Designing an antibody Fv against an OsmC family protein

The target was an OsmC family protein from Actinomycetes: MRADFTGAHLLHLAAAGCVLNDLYREAGPLGITLDGVRVTARGGFDEGWASTGIVYSVELDTAASAQEQQALVERVDEVAEIPRALRVGTRVERR

The starting Fv, numbered sequentially along its heavy (H:) and light (L:) chains, was: VH: EVQLVESGGGLVQPGGSLRLSCAASGFTFSDFKMHWVRQATGKGLEWVSGILNPDNIEYPDSVKGRFTISRENAKNSLYLQMNSLRAGDTAVYYCARALNEEDGDRYIKPVWGQGTTVTVSS VL: DIQMTQSPSTLSASVGDRVTITCRASQSVVSLLAWYQQKPGKAPKLLIYKASSLESGVPSRFSGSGSGTEFTLTISSLQPDDFATYYCKQVYKGYTFGQGTKVEIK

In silico complex, binder last:
């Protein structure tokens, strides 16, 4: 099979997608309306093919205050299930 | 420019201790696995230790139990604590940044420092 | 630890010669093997990774082959700049370097 993406792209997309979904889910109880969300994720592998870590970033389009936004992203980093599953084997860090 | 600069080498008696440091610059230090490699004068290369994080540390049998690798990501620094030193530990010690492939398709080359010399002599 | 054995230990050749260096592992390392060049007083320089992948900026006269337990570095037409010591390194479980092969140009 040939594709324009690697298994690593799919792994990182799964983490980003989970964070994206959880941002919308967690915003509701916090009273935050999200007009747009961008989540990106990337990570490296060493020469023995082991993950050297995954980093992700979050950009929010919202009228919510900076304090409300910080509370939301910190909550999602804590509860998001794919990052939590991956943290068993590698670092997953919001930047 | 990516740079690795070793320090802390010197003359020490057998049984003594020494701590090596490596200052890193020009890259996001915490993203990379780091290694120590040594070379005695006129001899081959020998891997000494590798670290990604505290849960991912490796040693060969020759130094296991005597050497401890560590890193301080906030200071962009890699360390090697060497205890119970022997004449056979005499070498130039290199700090090295491991090869990395980001997303499985972006190659990031390995980098080596210039080395620091450890001499264990009675 | 995985043992890596290089042969020959020393090799003399003329400019233009084809040079072959071998490296044997005590157990399979799949294709997780690298080749390094080192000149006196310098840090090692990566030539080949993953057994056969050429590092950027390395001349195409260098090539690598092999898998499992036996690997070969080939210099198709030796140049004056190629006199150096060459090391293989397995990266499958920890690292292990071979003992080195010194290439001397006549």
């Amino acid at each position: 099979m040939r594709a324009d993406f690697t298994g690593a792209h799919l792994l990182h997309l799964a983490a980003a997608g989970c964070v994206l979904n959880d941002l919308y889910r967690e915003a509701g109880p916090l009273g935050i309306t999200l007009d747009g969300v961008r989540v990106t994720a990337r990570g490296g592998f060493d020469e023995g093919w082991a993950s050297t870590g995954i980093v992700y970033s979050v950009e929010l389009d919202t009228a919510a205050s900076a304090q409300e936004q910080q509370a939301l992203v910190e909550r999602v980093d804590e509860v998001a299930e794919i990052p939590r599953a991956l943290r068993v084997g590698t670092r997953v860090e919001r930047r | 420019e990516v740079q690795l600069v070793e320090s802390g080498g010197g003359l020490v008696q057998p049984g003594g201790s020494l701590r090596l440091s490596c200052a890193a610059s020009g890259f996001t230090f915490s993203d990379f696995k780091m290694h120590w490699v040594r070379q005695a004068t006129g001899k081959g290369l020998e891997w000494v230790s590798g670290i990604l994080n505290p849960d991912n540390i490796e040693y060969p049998d020759s130094v296991k139990g005597r050497f401890t690798i560590s890193r301080e990501n906030a200071k962009n620094s890699l360390y090697l604590q060497m205890n119970s030193l022997r004449a056979g530990d005499t070498a130039v010690y290199y700090c090295a940044r491991a090869l990395n492939e980001e997303d499985g398709d972006r190659y990031i080359k390995p980098v080596w420092g210039q080395g620091t010399t450890v001499t264990v002599s009675s | 630890d995985i043992q890596m054995t290089q042969s020959p230990s020393t090799l003399s050749a003329s400019v233009g010669d084809r040079v072959t260096i071998t490296c044997r592992a005590s157990q399979s390392v799949v294709s997780l093997l690298a080749w390094y060049q080192q000149k006196p007083g310098k840090a090692p320089k990566l030539l080949i990774y993953k057994a056969s992948s050429l590092e950027s900026g390395v001349p195409s006269r260098f090539s690598g082959s092999g898998s499992g337990t036996e690997f070969t570095l080939t210099i198709s037409s030796l140049q004056p700049d190629d006199f150096a010591t060459y090391y293989c390194k397995q990266v499958y479980k920890g690292y292990t370097f071979g003992q080195g092969t010194k290439v001397e140009i006549k």

Every structure here was predicted, and every outcome was computed from those models rather than measured.

The first step combined H:Asp31Glu, H:Lys33Arg, H:Glu102Lys and L:Leu32Glu. H:Asp31 had formed salt bridges with target Arg42, Arg91 and Arg95, H:Lys33 with target Asp46, and H:Glu102 with target Arg42, while L:Leu32 lay against target Gly48 and Trp49. In silico, the variant greatly underperformed its parent, the best design so far, and was dropped. It could not be placed reliably, perhaps because lysine repelled target Arg42 or glutamate suited the nonpolar patch poorly.

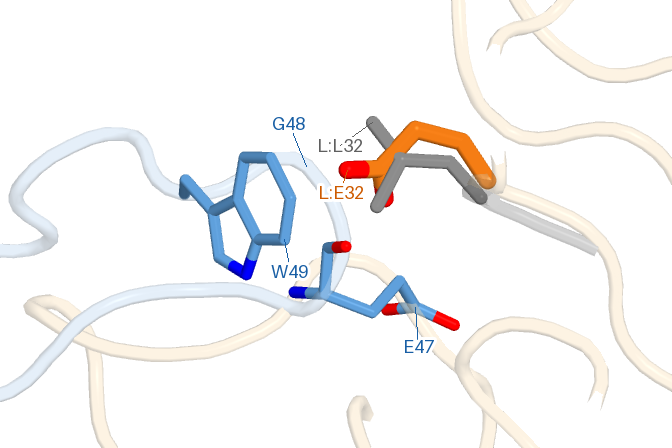
L:Leu32Glu, laid onto the parent's pose, is shown near target Glu47, Gly48 and Trp49, with the old side chain gray, the new orange and the target blue. Dashes in these pictures mark polar contacts in a single prediction; only those that persist from model to model count as bonds in the text.

Next came H:Asp103Asn. The aspartate had hydrogen-bonded to target Thr6, His12 and Gly43, partly through backbone atoms, and rested against His9 and Arg42. Computed performance was essentially unchanged, so the parent stayed. Asparagine lost the Arg42 contact but kept the hydrogen bonds, suggesting that shape and polarity mattered more here than charge.

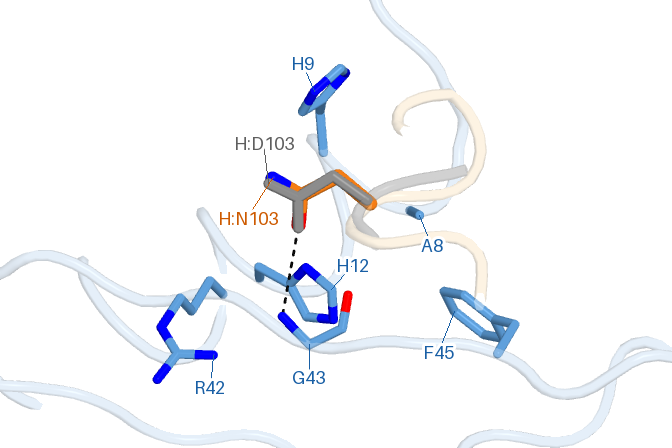
H:Asp103Asn is shown with target His9, His12, Arg42 and Gly43.

H:Asp103Tyr altered the same network, alongside L:Leu32Ser beside target Trp49 and L:Tyr95Arg, whose tyrosine had touched and hydrogen-bonded to target Glu47. This set underperformed by a wide margin and was discarded. No dependable complex emerged. Tyrosine may have been too bulky for the aspartate's niche, though the replacements were not tested separately.

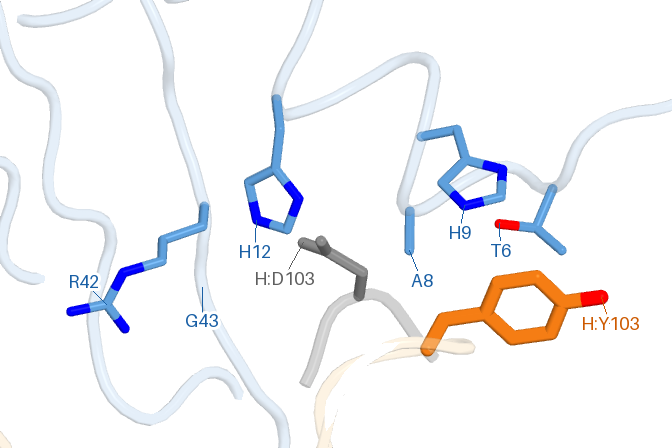
H:Asp103Tyr is shown with target Thr6, His9, His12 and Gly43.

The following step made H:Thr28Ser, H:Ser30Arg, H:Gly104Asp and L:Leu32Tyr. H:Ser30 had hydrogen-bonded to target Arg95, which H:Thr28 grazed; H:Gly104 had brushed target Thr6, Ala8 and Phe45; and L:Leu32 had covered target Gly48 and Trp49. The variant underperformed and was set aside. L:Tyr32 preserved the packing, but H:Arg30, although paired with target Glu93, sat near the positive Arg91 and Arg95. That repulsion probably hurt, as may the loss of contacts with target Thr6 and of H:Asp31's bridge to Arg42.

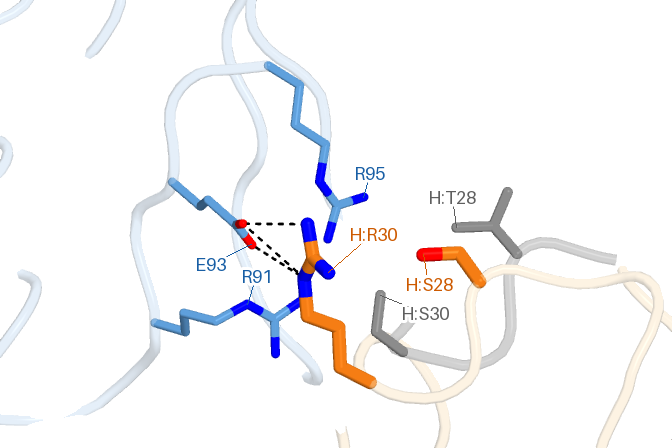
H:Ser30Arg and H:Thr28Ser are shown with target Arg91, Glu93 and Arg95.

L:Lys89Arg replaced a lysine that had formed a salt bridge with target Glu47. It roughly matched the parent in silico and was not adopted. Arginine scarcely reached the glutamate, and L:Tyr95 lost its hydrogen bond there. New hydrogen bonds from H:His35 to target Glu47 and H:Asp31 to target Thr52 may have compensated.

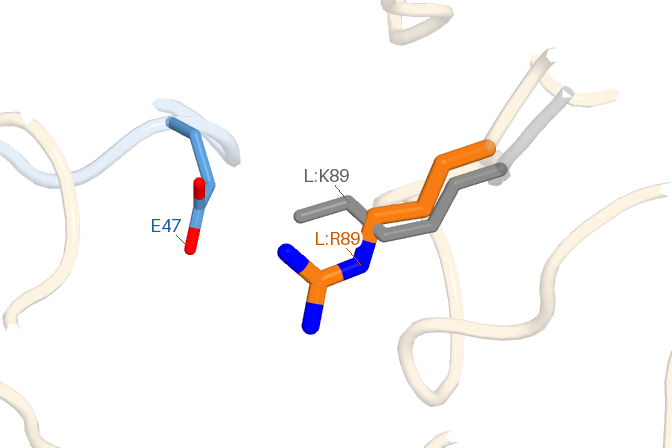
L:Lys89Arg is shown with target Glu47.

H:Asp31Lys, H:Leu99Phe and L:Tyr95Phe then changed the aspartate facing the target's arginines and the leucine and tyrosine contacting target Glu47. Together they underperformed, leaving the parent in place. H:Phe99 lay against target Asp46 and Glu47, but H:Asp31's salt bridges vanished, as did the hydrogen bonds of H:Ser30 and L:Tyr95. Reversing a charge and removing a hydroxyl likely cost more than the packing returned.

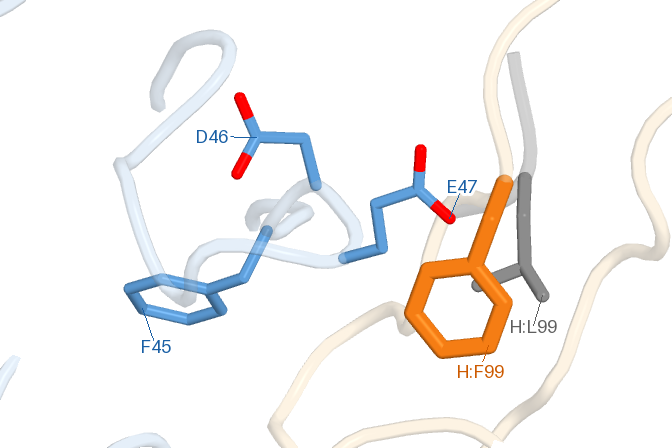
H:Leu99Phe is shown with target Phe45, Asp46 and Glu47.

Another step joined H:Ser30Lys, H:Asp31Gly, H:Glu102Val and L:Leu32Phe. The original heavy-chain residues had all engaged target arginines, and the leucine had met target Gly48 and Trp49. The parent far outperformed this variant and was retained. The prediction gave no trustworthy arrangement, plausibly because acidic partners had been stripped from a basic surface and a lysine added nearby.

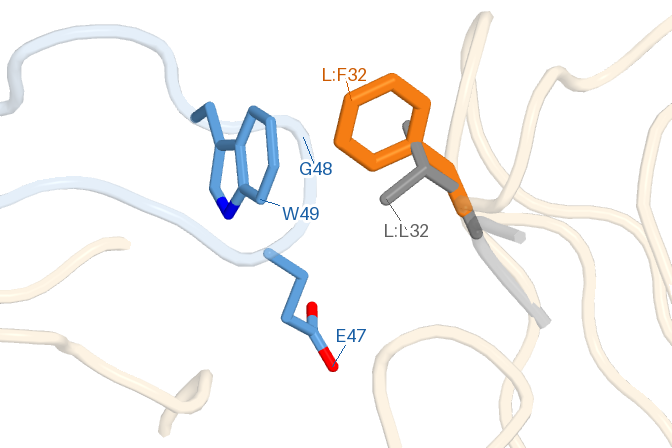
L:Leu32Phe is shown with target Glu47, Gly48 and Trp49.

H:Asn100Asp, H:Glu101Asp, H:Gly104Tyr and H:Asp105Ile all fell within the CDR-H3 loop. H:Asn100 had touched target Gly44 and hydrogen-bonded to Thr52, H:Glu101 had paired backbones with target Phe45, and H:Asp105 had rested on target Thr6, which H:Gly104 skimmed. The result underperformed severely and was rejected. Its placement was too uncertain to read contacts, but replacing a flexible glycine with tyrosine could have distorted the loop.

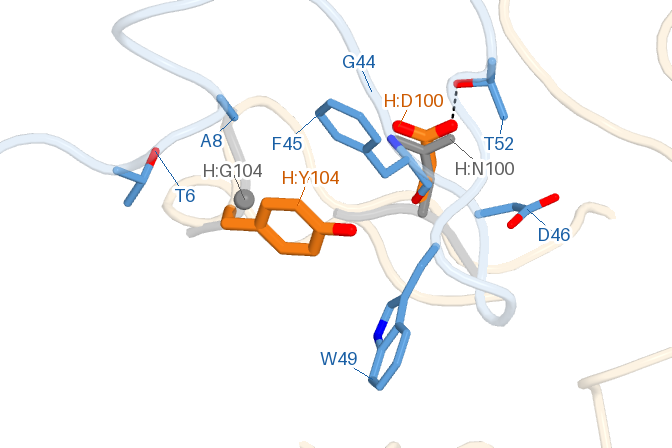
H:Asn100Asp and H:Gly104Tyr are shown with target Thr6, Gly44, Phe45 and Thr52.

H:Gly104Lys and H:Asp105Leu revisited the positions near target Thr6, together with H:Asp31Met at the arginine cluster and H:Leu52Gln, where leucine had leaned on target Thr52. This variant also greatly underperformed and was dropped. No reliable pose was found. Methionine could not have kept the aspartate's salt bridges, though the loop changes might equally have been responsible.

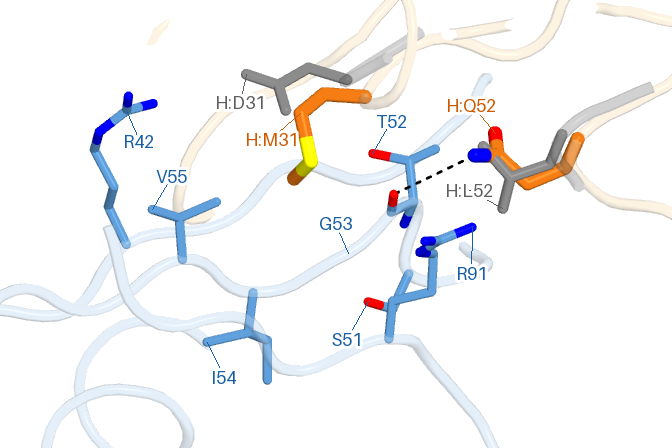
H:Asp31Met and H:Leu52Gln are shown with target Arg42, Thr52 and Arg91.

L:Val91Ala shortened a side chain that had pressed against target Glu47. It outperformed the parent in silico and took its place. Alanine still touched the glutamate, while H:Leu99 and L:Tyr95 no longer packed against it. The contacts did not explain the gain, although relief of crowding was one possibility.

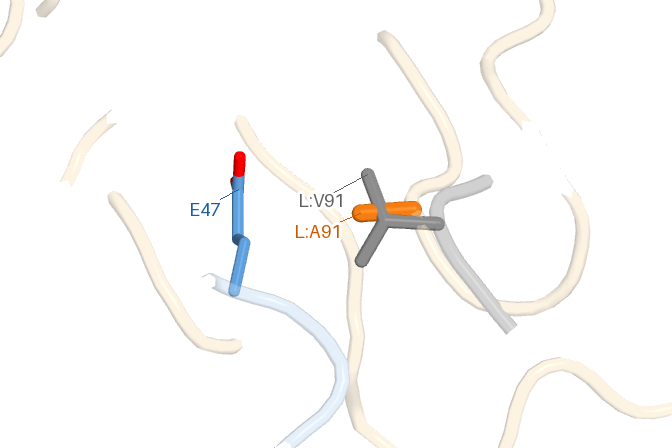
L:Val91Ala is shown with target Glu47.

Onto that parent went H:Leu99Tyr, H:Asn100Gln, L:Ser31Lys and L:Tyr95Arg. H:Leu99 had only grazed target Phe45 through Glu47, H:Asn100 had engaged target Gly44 and Thr52, L:Ser31 had lacked a steady partner, and L:Tyr95 had hydrogen-bonded to target Glu47. The combination outperformed the parent and was carried forward. L:Arg95 formed salt bridges with target Asp46 and Glu47, and H:Tyr99 and H:Ala98 settled against the latter. H:Gln100 kept the hydrogen bond to target Thr52 while packing against it and Phase45. Better charge pairing and a closer fit probably both helped. L:Tyr95Arg had also appeared in a far poorer variant, a reminder that a group's outcome need not describe each member.

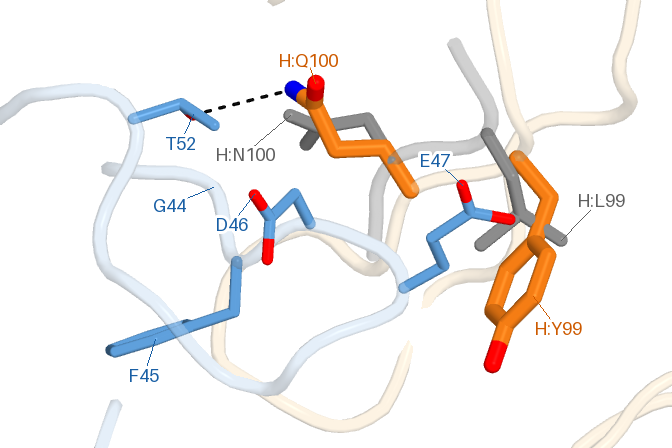
H:Asn100Gln and H:Leu99Tyr are shown with target Phe45, Glu47 and Thr52.

The next step tried H:Tyr99Glu, H:Glu102Gln, L:Val30Phe and L:Ala91Arg. H:Tyr99 and L:Ala91 had contacted target Glu47, H:Glu102 had paired with target Arg42, and L:Val30 had rested on target Trp49. A large computed decline left the parent standing. With no credible complex, the candidate causes were an acid beside target Glu47, a lost bridge to Arg42, and bulk where alanine had been favored.

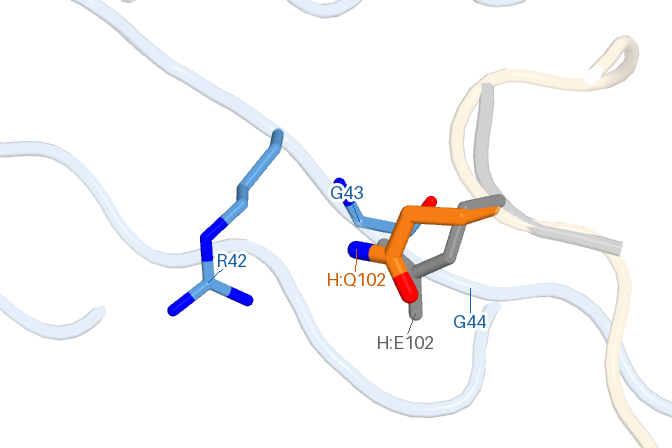
H:Glu102Gln is shown with target Arg42, Gly43 and Gly44.

H:Ser30Ile, H:Glu101Met and L:Ser52Asp followed. H:Ser30 had hydrogen-bonded to target Arg95 and H:Glu101 to the backbone of target Phe45, whereas L:Ser52 had made no lasting contact. This variant outperformed the parent in silico and succeeded it. Isoleucine traded the hydrogen bond for packing against target Arg91, methionine kept the backbone pairing, and L:Asp52 remained unengaged. The new packing may have helped, as might removing a negative charge near the target's acidic loop, but neither was isolated.

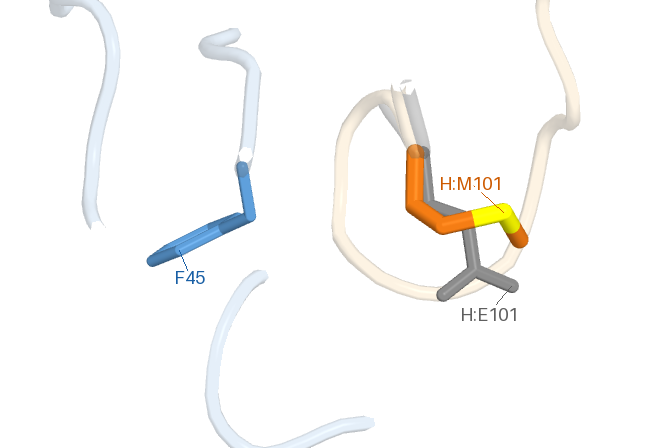
H:Glu101Met is shown with target Phe45.

Then came H:Asp103Leu, L:Val30Asn, L:Lys50Phe and L:Lys89His. H:Asp103 had held its network around target His12 and Gly43, L:Val30 had touched target Trp49, which L:Lys50 only brushed, and L:Lys89 had bridged to target Glu47. The variant underperformed heavily and was discarded. Leucine lay against target Ala8, His9 and His12 without the hydrogen bonds, and H:Glu102 lost its bridge to target Arg42. L:Phe50 met target Trp49 as L:Asn30 withdrew, and L:His89 found no stable partner. Losing the loop's polar anchoring seemed the likeliest cause.

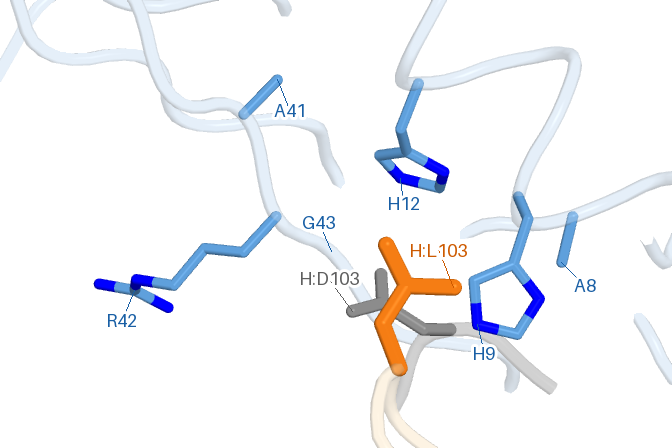
H:Asp103Leu is shown with target Ala8, His9, His12 and Gly43.

H:Ile30Pro, H:Leu52Ser, H:Tyr99Trp and L:Lys89Asn were made together. The heavy-chain residues had packed against target Arg91, Thr52 and Glu47, respectively, and the lysine had paired with Glu47. The parent outperformed this set and stayed. Tryptophan kept its contact, but proline and serine hardly reached the target, asparagine disengaged, and H:Gln100 left target Phe45. These losses apparently outweighed new contacts from H:Lys33 to target Asp46 and H:His35 to target Glu47.

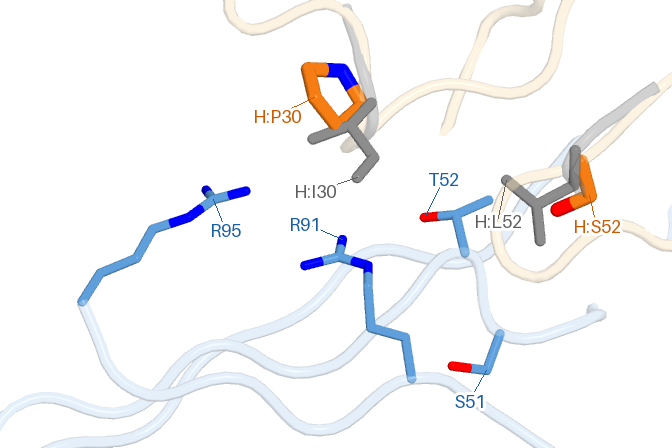
H:Ile30Pro and H:Leu52Ser are shown with target Thr52, Arg91 and Arg95.

A further step made H:Lys33Arg, H:Glu58Asn and L:Ser53Asn. Only the lysine had steadily engaged the target, through a salt bridge with Asp46. The variant came out about level in silico and was not kept. Arginine preserved the bridge and added packing, and H:His35 hydrogen-bonded to target Glu47. Packing lost by H:Ala98, H:Gln100 and H:Asp105 may have cancelled those gains.

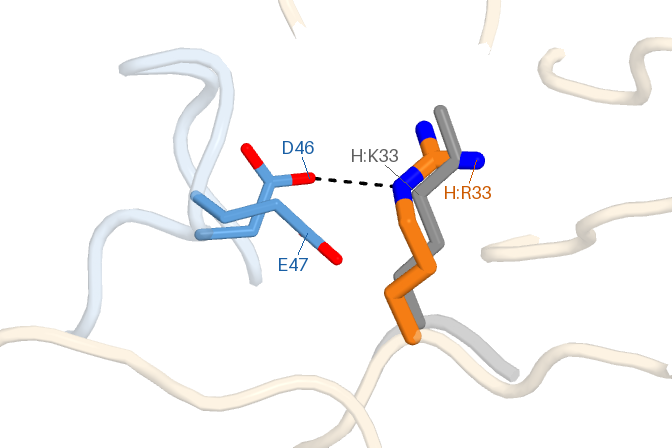
H:Lys33Arg is shown with target Asp46 and Glu47.

The best design overall carried H:Ser30Ile, H:Leu99Tyr, H:Asn100Gln, H:Glu101Met, L:Ser31Lys, L:Ser52Asp, L:Val91Ala and L:Tyr95Arg. It far outperformed the starting Fv in silico, with a confidently predicted interface. Its sequence was: VH: EVQLVESGGGLVQPGGSLRLSCAASGFTFIDFKMHWVRQATGKGLEWVSGILNPDNIEYPDSVKGRFTISRENAKNSLYLQMNSLRAGDTAVYYCARAYQMEDGDRYIKPVWGQGTTVTVSS VL: DIQMTQSPSTLSASVGDRVTITCRASQSVVKLLAWYQQKPGKAPKLLIYKADSLESGVPSRFSGSGSGTEFTLTISSLQPDDFATYYCKQAYKGRTFGQGTKVEIK

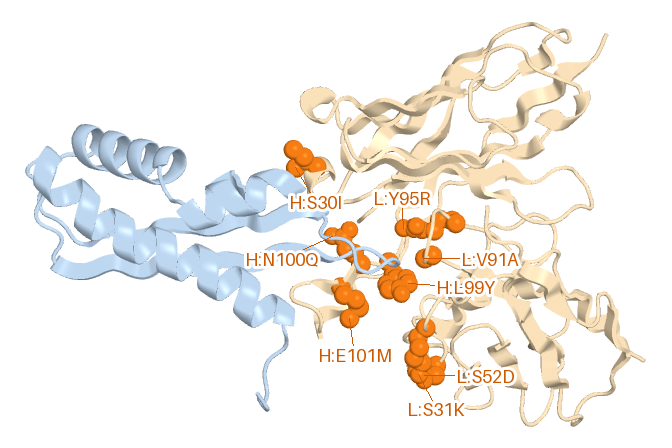
The whole complex is shown with the target pale blue, the binder pale orange and side chains that differ from the start as orange spheres.

Taken together, the predictions favored matching the target's charges patch by patch. Acidic H:Asp31 and H:Glu102 faced its arginines, while basic H:Lys33, L:Lys89 and L:Arg95 faced its Asp46 and Glu47. They also favored a CDR-H3 paired with the backbone of target Gly43 and Phe45, with a small polar residue, aspartate or asparagine, at H:103. Alanine at L:91 was the only replacement shown to help on its own. The preferred packing came from H:Ile30, H:Leu52, H:Tyr99 and H:Gln100, with nonpolar L:Val30 and L:Leu32 against target Trp49.

The predictions disfavored removing the acids or adding positive charge beside the target's arginines, placing bulky residues at H:103 or L:91, replacing H:Gly104, and putting a small polar or acidic residue at L:32. Each of those warnings came from combined replacements, so the contribution of any single one remained uncertain.